User: How does this 94-residue minibinder sit on its target, the SlyX protein from Thermococci?

Starting design: SLIDFVERLQETNDATDAELKSIAAEQEEVAGDLEELEEESGGEYAAEIAALKKRLASIMAIQSRIQSALDGFMKFWDEVASSPVMRALKAASQ

Target: MKKKILKLQKRIEFIEARLESLDALEERINYIEQNLKEILQDVELLMIELQNLKQTQRAQNSGGPAARI

Structure prediction before any mutation:
Amino acid sequence: MKKKILKLQKRIEFIEARLESLDALEERINYIEQNLKEILQDVELLMIELQNLKQTQRAQNSGGPAARI
Amino acid sequence: SLIDFVERLQETNDATDAELKSIAAEQEEVAGDLEELEEESGGEYAAEIAALKKRLASIMAIQSRIQSALDGFMKFWDEVASSPVMRALKAASQ
């Protein structure tokens, strides 16, 4: 009887250890989600700005000052 | 590369989900073995068994909380992976 209780206690302790390693993962998941939302918003704004630059560059037909460098 | 990052994150999500489900299955097995042991004991060791049951219930609540957080992230990630911004980034990387 006491051996069976000790075996069950060890199984529970092992589960606790597995879950402890996953607590850090939960925090990392939340961090990734927050940063991805911010990055995607920034990328969307950049894509809009690039489209505006393409329209300006076509209107000017300049080839750009960078061609001289 | 962006494609490699997307694939690795998906693999990490799948591996984590599998581990959480494996933990849930082990929790159910321990719960069953605790009930069987309680019947076998005939009331002997009742305090020790009750303490283990309480500990297991606390662990099950933690597992459920983490599983819910992962489920929410996987749904968010599916939306990101299929987004027009992600498609544009993949096209630009080719």
């Amino acid at each position: 009887m006491k051996k069976k209780i000790l075996k069950l206690q060890k199984r529970i302790e092992f589960i606790e250890a597995r879950l402890e390693s996953l607590d850090a993962l939960e925090e990392r998941i939340n961090y990734i989600e927050q940063n991805l939302k911010e990055i995607l918003q920034d990328v969307e704004l950049l894509m809009i700005e690039l489209q505006n630059l393409k329209q300006t560059q076509r209107a000017q037909n300049s080839g750009g000052p960078a061609a001289r460098i | 590369s962006l494609i490699d990052f997307v694939e690795r994150l998906q693999e990490t999500n799948d591996a984590t989900d599998a581990e959480l489900k494996s933990i849930a299955a082990e929790q159910e097995e321990v719960a069953g073995d605790l009930e069987e042991l309680e019947e076998e004991s005939g009331g002997e060791y009742a305090a020790e068994i009750a303490a283990l049951k309480k500990r297991l219930a606390s662990i099950m609540a933690i597992q459920s909380r983490i599983q819910s957080a992962l489920d929410g992230f996987m749904k968010f990630w599916d939306e990101v992976a299929s987004s027009p911004v992600m498609r544009a980034l993949k096209a630009a990387s080719q």

Reply: The binder's first two helices run along a long helical stretch of the target, and its third reaches target V43 and M47. Nonpolar side chains cover a stripe that includes target L8, I12, I15, L19, I29 and L36. Beside it, acidic residues on binder helix 1 pair with target K4, R11 and R18. All structures and effects on binding here are computed predictions, untested by experiment.

User: With that as the first reference, what do E40D and R55T do?

Reply: The variant ranks about the same, so the reference stays. The shorter aspartate in helix 1 loses the salt bridge to target K4. Threonine in helix 2 still meets target I12 but gives up the bridges to E13 and E16, suggesting that these charge pairs are dispensable.

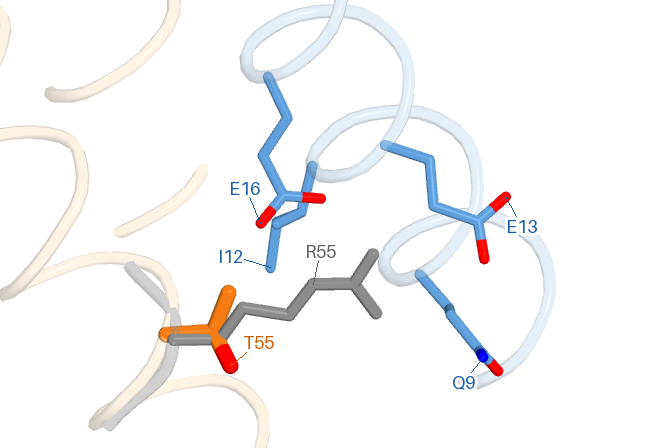
R55T is shown with the old side chain in gray, the new one in orange, and target Q9, I12, E13 and E16 in blue. These views use one predicted model apiece and draw its polar contacts as dashes; only those that persist from model to model count as bonds in the text.

User: What about Y45I?

Reply: It comes out about level and is not kept. Isoleucine at this helix 2 position covers target M1 and I5 as tyrosine does, so the aromatic ring appears unnecessary.

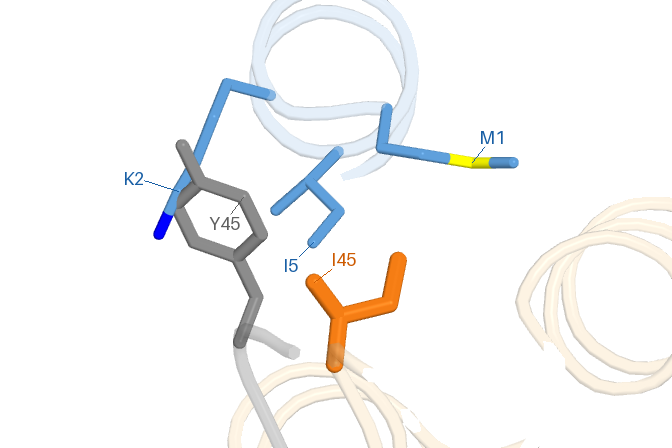
Y45I is shown beside target M1, K2 and I5.

User: How do L9Q and I59L fare?

Reply: This variant ranks higher and becomes the reference. In helix 2, leucine keeps isoleucine's contacts with target I15 and E16 and adds L19, perhaps because it branches farther from the backbone. In helix 1, glutamine grazes target I32, where leucine has no steady partner. Either change, or both, could be responsible.

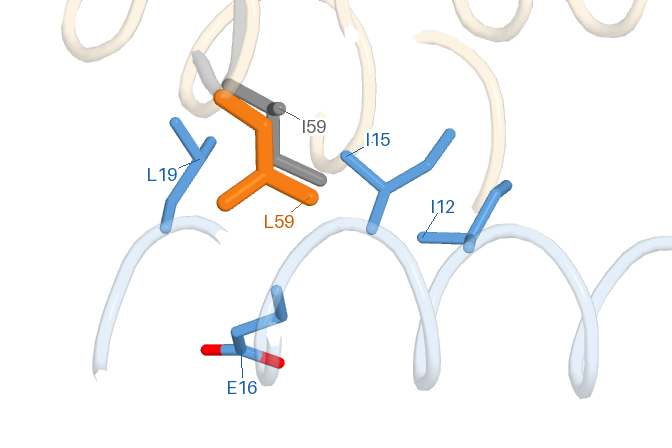
I59L is shown with target I12, I15, E16 and L19.

User: And L34P with F73W?

Reply: The pair ranks lower and is dropped. Proline still meets target L8, but it tends to distort helices, and binder helix 1 loses both V30's contact with target I12 and D33's bridge to target R11. In helix 2, tryptophan keeps target I29 and I32 and adds E33. Helix strain is plausible, though the bulkier ring may also matter.

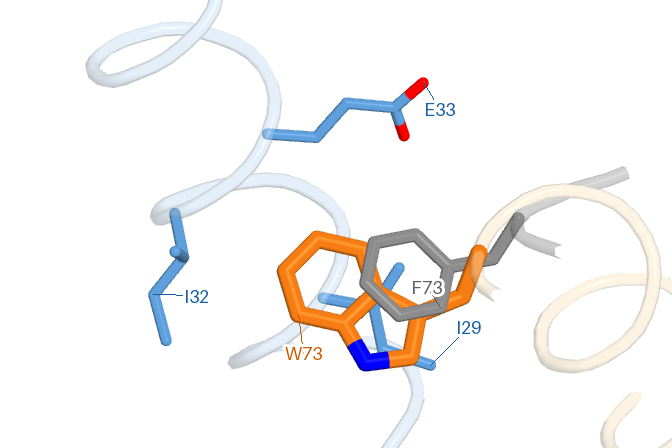
F73W is shown against target I29, I32 and E33.

User: What happens with E19W and I23Y?

Reply: They rank lower, leaving the reference in place. Tryptophan replaces a salt bridge to target R18 with simple packing, while tyrosine keeps R18 but loses target L19. Binder S22 also loses its hydrogen bond to that arginine. Two large rings on helix 1 may suit this site less well than an acid and a compact nonpolar group.

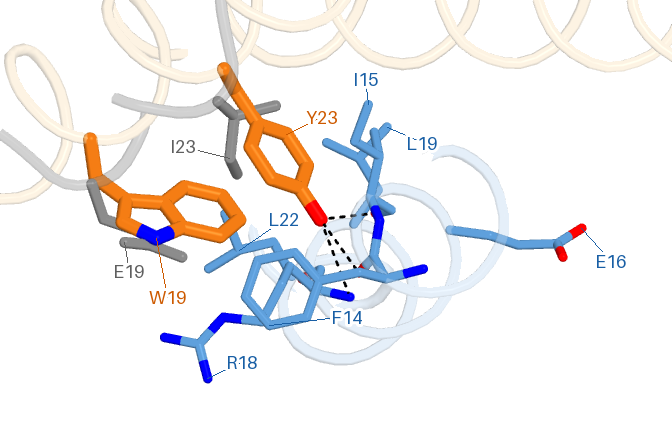
I23Y and E19W are shown near target I15, R18, L19 and L22.

User: How about Q9I and R65N?

Reply: This variant ranks lower and is set aside. Arginine in helix 2 lies against target E26 and pairs with its charge, whereas the short, neutral asparagine finds no steady partner. Isoleucine loses glutamine's faint touch on target I32. The missing bridge is a reasonable explanation, but neither change is tested alone.

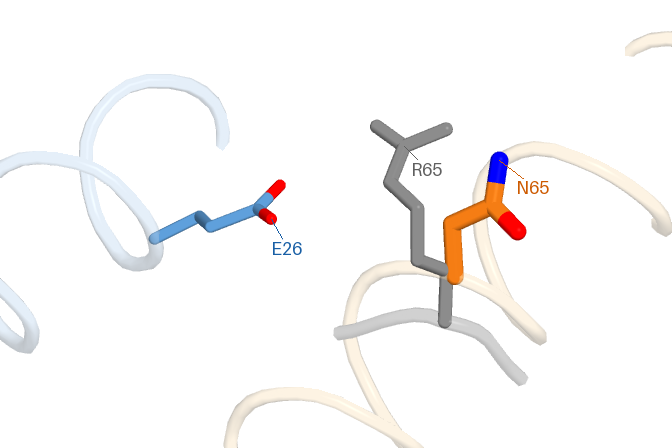
R65N is shown with target E26.

User: What do E26L and Y45L give?

Reply: A lower rank, so neither is kept. Leucine at 26 in helix 1 retains target I15 and adds F14, but cannot form glutamate's bridge to target R11. Leucine at 45 retains target M1 and I5 and adds K2. Since position 45 tolerates isoleucine, the lost charge pair seems the likelier cause, though that is an inference.

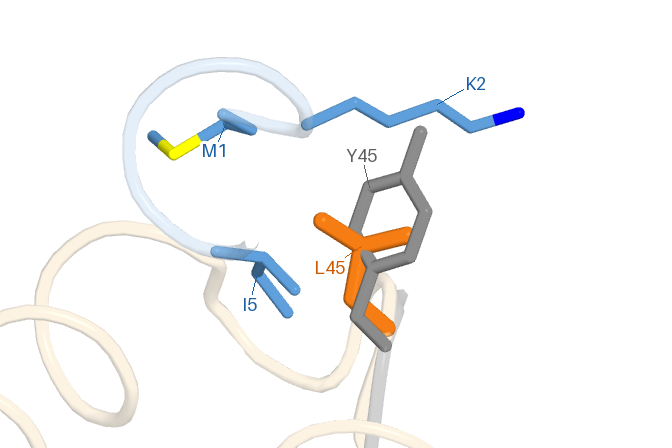
Y45L is shown beside target M1, K2 and I5.

User: And L37F?

Reply: The rank is essentially unchanged, and leucine stays. From helix 1, either side chain reaches target M1, K4, I5 and L8. The ring seems to fit without a net benefit, as neighboring contacts are both gained and lost.

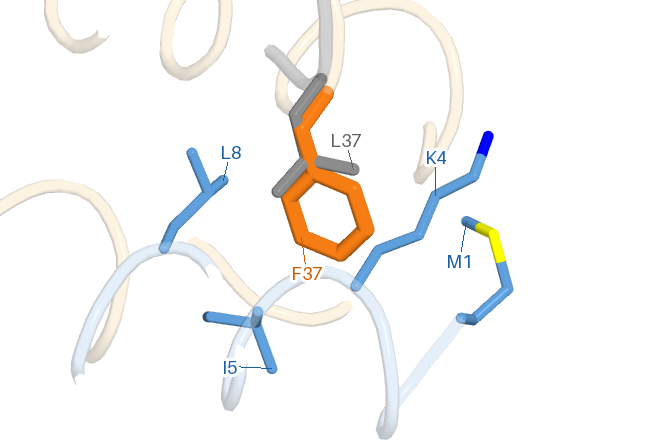
L37F is shown among target M1, K4, I5 and L8.

User: What about F73I with F76R?

Reply: They roughly tie with the reference, which stands. Both lie in helix 2. Isoleucine keeps target I29 and trades I32 for N30. Arginine gives up packing against target L36 and K37 and bridges to E33, while sitting near K37's like charge. Binder F5 and V6 pick up target I32 and L36, which may compensate.

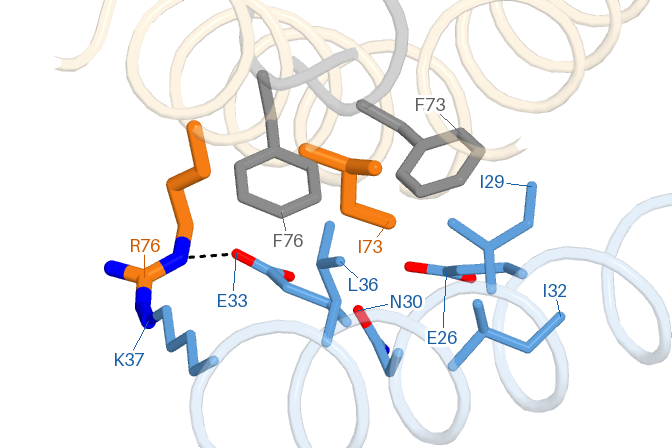
F76R and F73I are shown with target I29, N30, I32, E33, L36 and K37.

User: How does W77I do?

Reply: It ranks higher and joins L9Q and I59L in the reference. Tryptophan in helix 2 rests against target I32 and L36, while isoleucine only brushes L36. However, binder F5 now covers both residues, and binder L2 reaches target I39. The smaller side chain may let helix 1 settle onto this nonpolar patch.

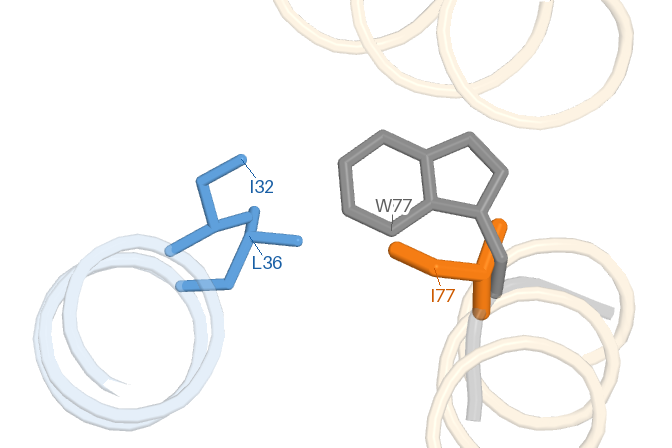
W77I is shown beside target I32 and L36.

User: What do E40A and Y45H do?

Reply: The rank hardly moves, and neither is adopted. Alanine loses the bridge to target K4 and just skims M1, while histidine preserves the contacts with target M1 and I5. Both positions again look permissive.

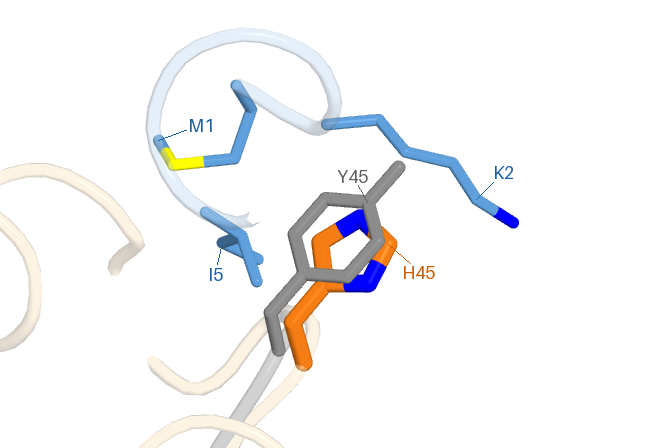
Y45H is shown with target M1, K2 and I5.

User: And E29A?

Reply: It ranks about the same, so glutamate stays. Alanine in helix 1 gives up a salt bridge to target R11. Binder E26 and D33 also pair with that arginine, which probably makes this partner redundant.

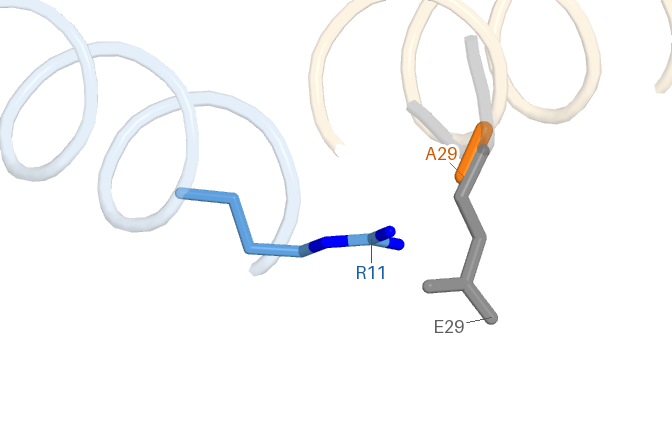
E29A is shown next to target R11.

User: How about E29D and G72N?

Reply: The variant is about level and is not carried forward. Aspartate keeps the charge but seems too short to bridge to target R11. In helix 2, asparagine loses glycine's marginal contact with target E33. Neither interaction appears essential.

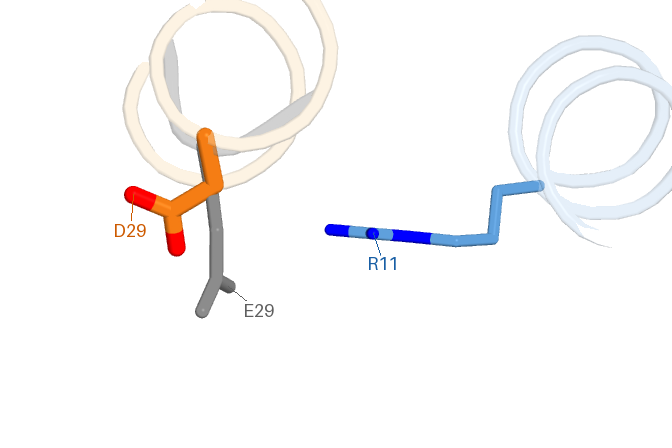
E29D is shown next to target R11.

User: What happens with F5Y and L59V?

Reply: There is no clear shift in rank, and the reference holds. Tyrosine in helix 1 covers target I32 and L36 as phenylalanine does. Valine keeps leucine's contacts with target I15, E16 and L19, so leucine's branching is not required to reach L19 in this setting.

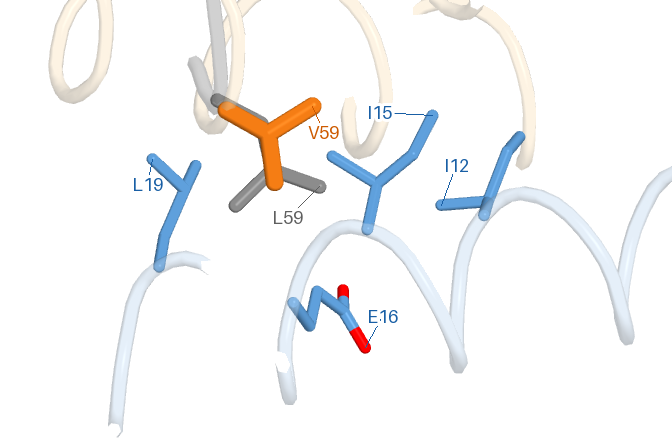
L59V is shown with target I12, I15, E16 and L19.

User: And I66G with F73H?

Reply: They rank alongside the reference and do not replace it. Isoleucine at 66 in helix 2 only skims target L19, L22, L25 and E26, so glycine, which still grazes L25, may have little to lose. Histidine keeps the ring contacts with target I29, I32 and E33 and adds a hydrogen bond to E33.

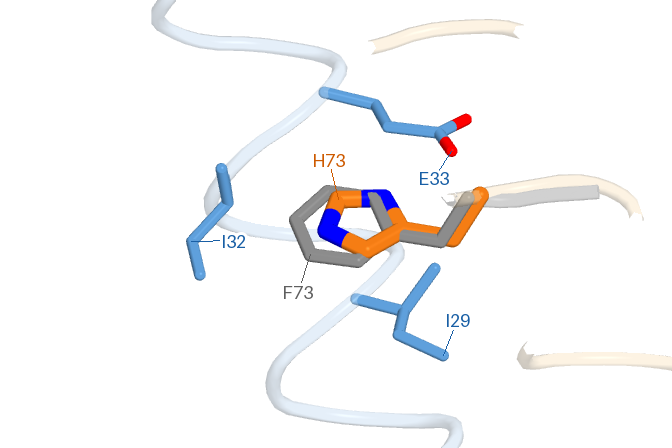
F73H is shown against target I29, I32 and E33.

User: What do L37D and V80L give?

Reply: This variant ranks far lower and is discarded. It cannot be placed reliably on the target, so there are no new contacts to interpret. In the reference, binder L37 lies among target M1, K4, I5 and L8, and binder V80 in helix 2 meets target L40. Burying aspartate in a mostly nonpolar site could be costly, but V80L may contribute.

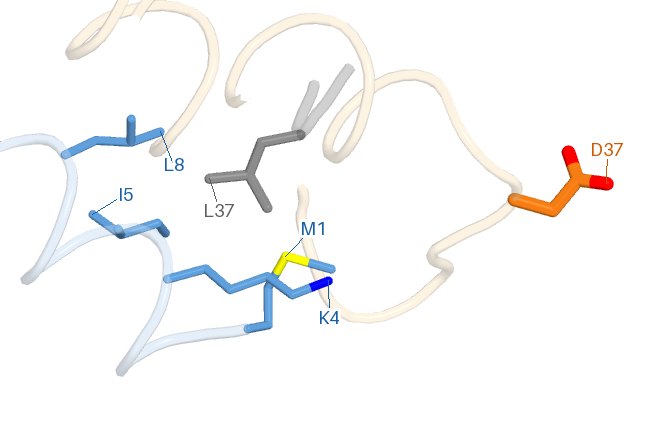
L37D is shown laid onto the earlier design's pose, with target M1, K4, I5 and L8.

User: How do L37F and F73R fare?

Reply: Together they rank lower and are not kept. Phenylalanine again preserves leucine's contacts. Arginine holds target I29 and hydrogen-bonds to N30 but loses I32 and E33. Because L37F alone is neutral in an earlier reference, F73R is the likelier cause, perhaps because a flexible, charged side chain suits this largely nonpolar patch poorly.

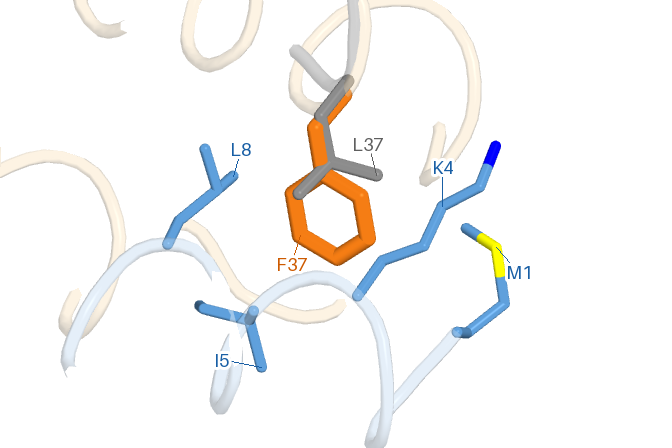
L37F is shown among target M1, K4, I5 and L8.

User: What about L52Y?

Reply: It ranks much the same, so leucine remains. Tyrosine in helix 2 keeps target Q9 and I12 and adds a hydrogen bond to Q9. Lost packing between binder L56 and target I12, and between binder R65 and target E26, may offset that gain.

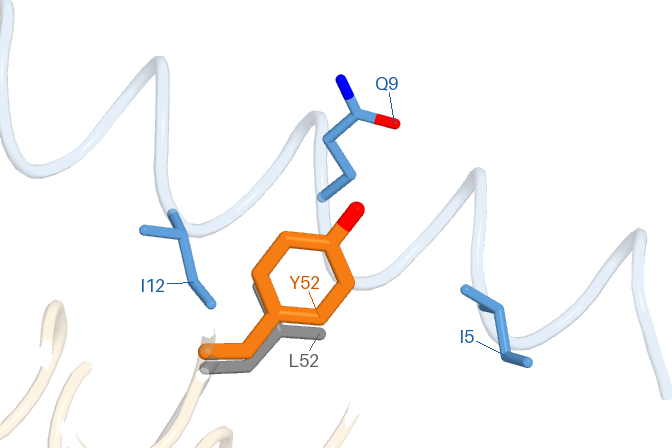
L52Y is shown with target I5, Q9 and I12.

User: Which design is best overall?

Reply: The one carrying L9Q, I59L and W77I. It ranks far higher than the start, and its interface is predicted with confidence.

Its sequence is: SLIDFVERQQETNDATDAELKSIAAEQEEVAGDLEELEEESGGEYAAEIAALKKRLASLMAIQSRIQSALDGFMKFIDEVASSPVMRALKAASQ

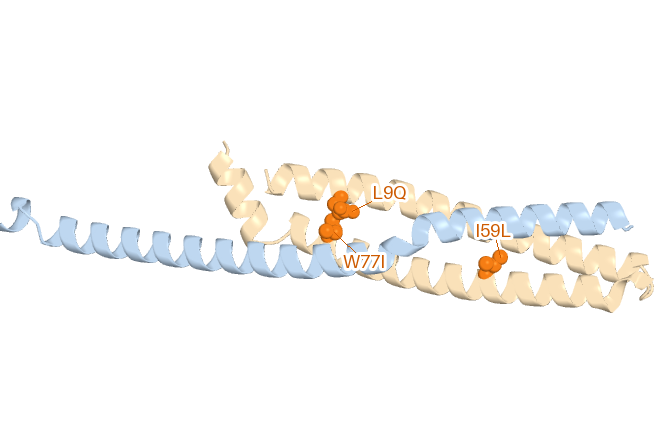
The whole final complex is shown with the target in pale blue, the binder in pale orange, and side chains that differ from the start as orange spheres.

User: What does this target want from a binder?

Reply: The predictions favor nonpolar cover along the target's helical stripe: binder L37 and L34 at target L8, binder L52 at target I12, an aliphatic residue at 59 against target I15 and L19, and an uncharged side chain such as phenylalanine at 73 against target I29. They prefer isoleucine to tryptophan at 77, apparently leaving room for binder L2 and F5. Glutamine at 9 is favored along with leucine at 59, though their shares are unresolved.

Beside the stripe, they favor keeping binder E19, E26 and R65 opposite target R18, R11 and E26, respectively, although that evidence comes from paired changes. The salt bridges from binder positions 29, 40 and 55 look optional, and position 45 accepts several side chains.

The lower-ranked variants, all of them pairs, suggest avoiding aspartate at binder position 37, proline at 34, arginine at 73, and large rings together at 19 and 23.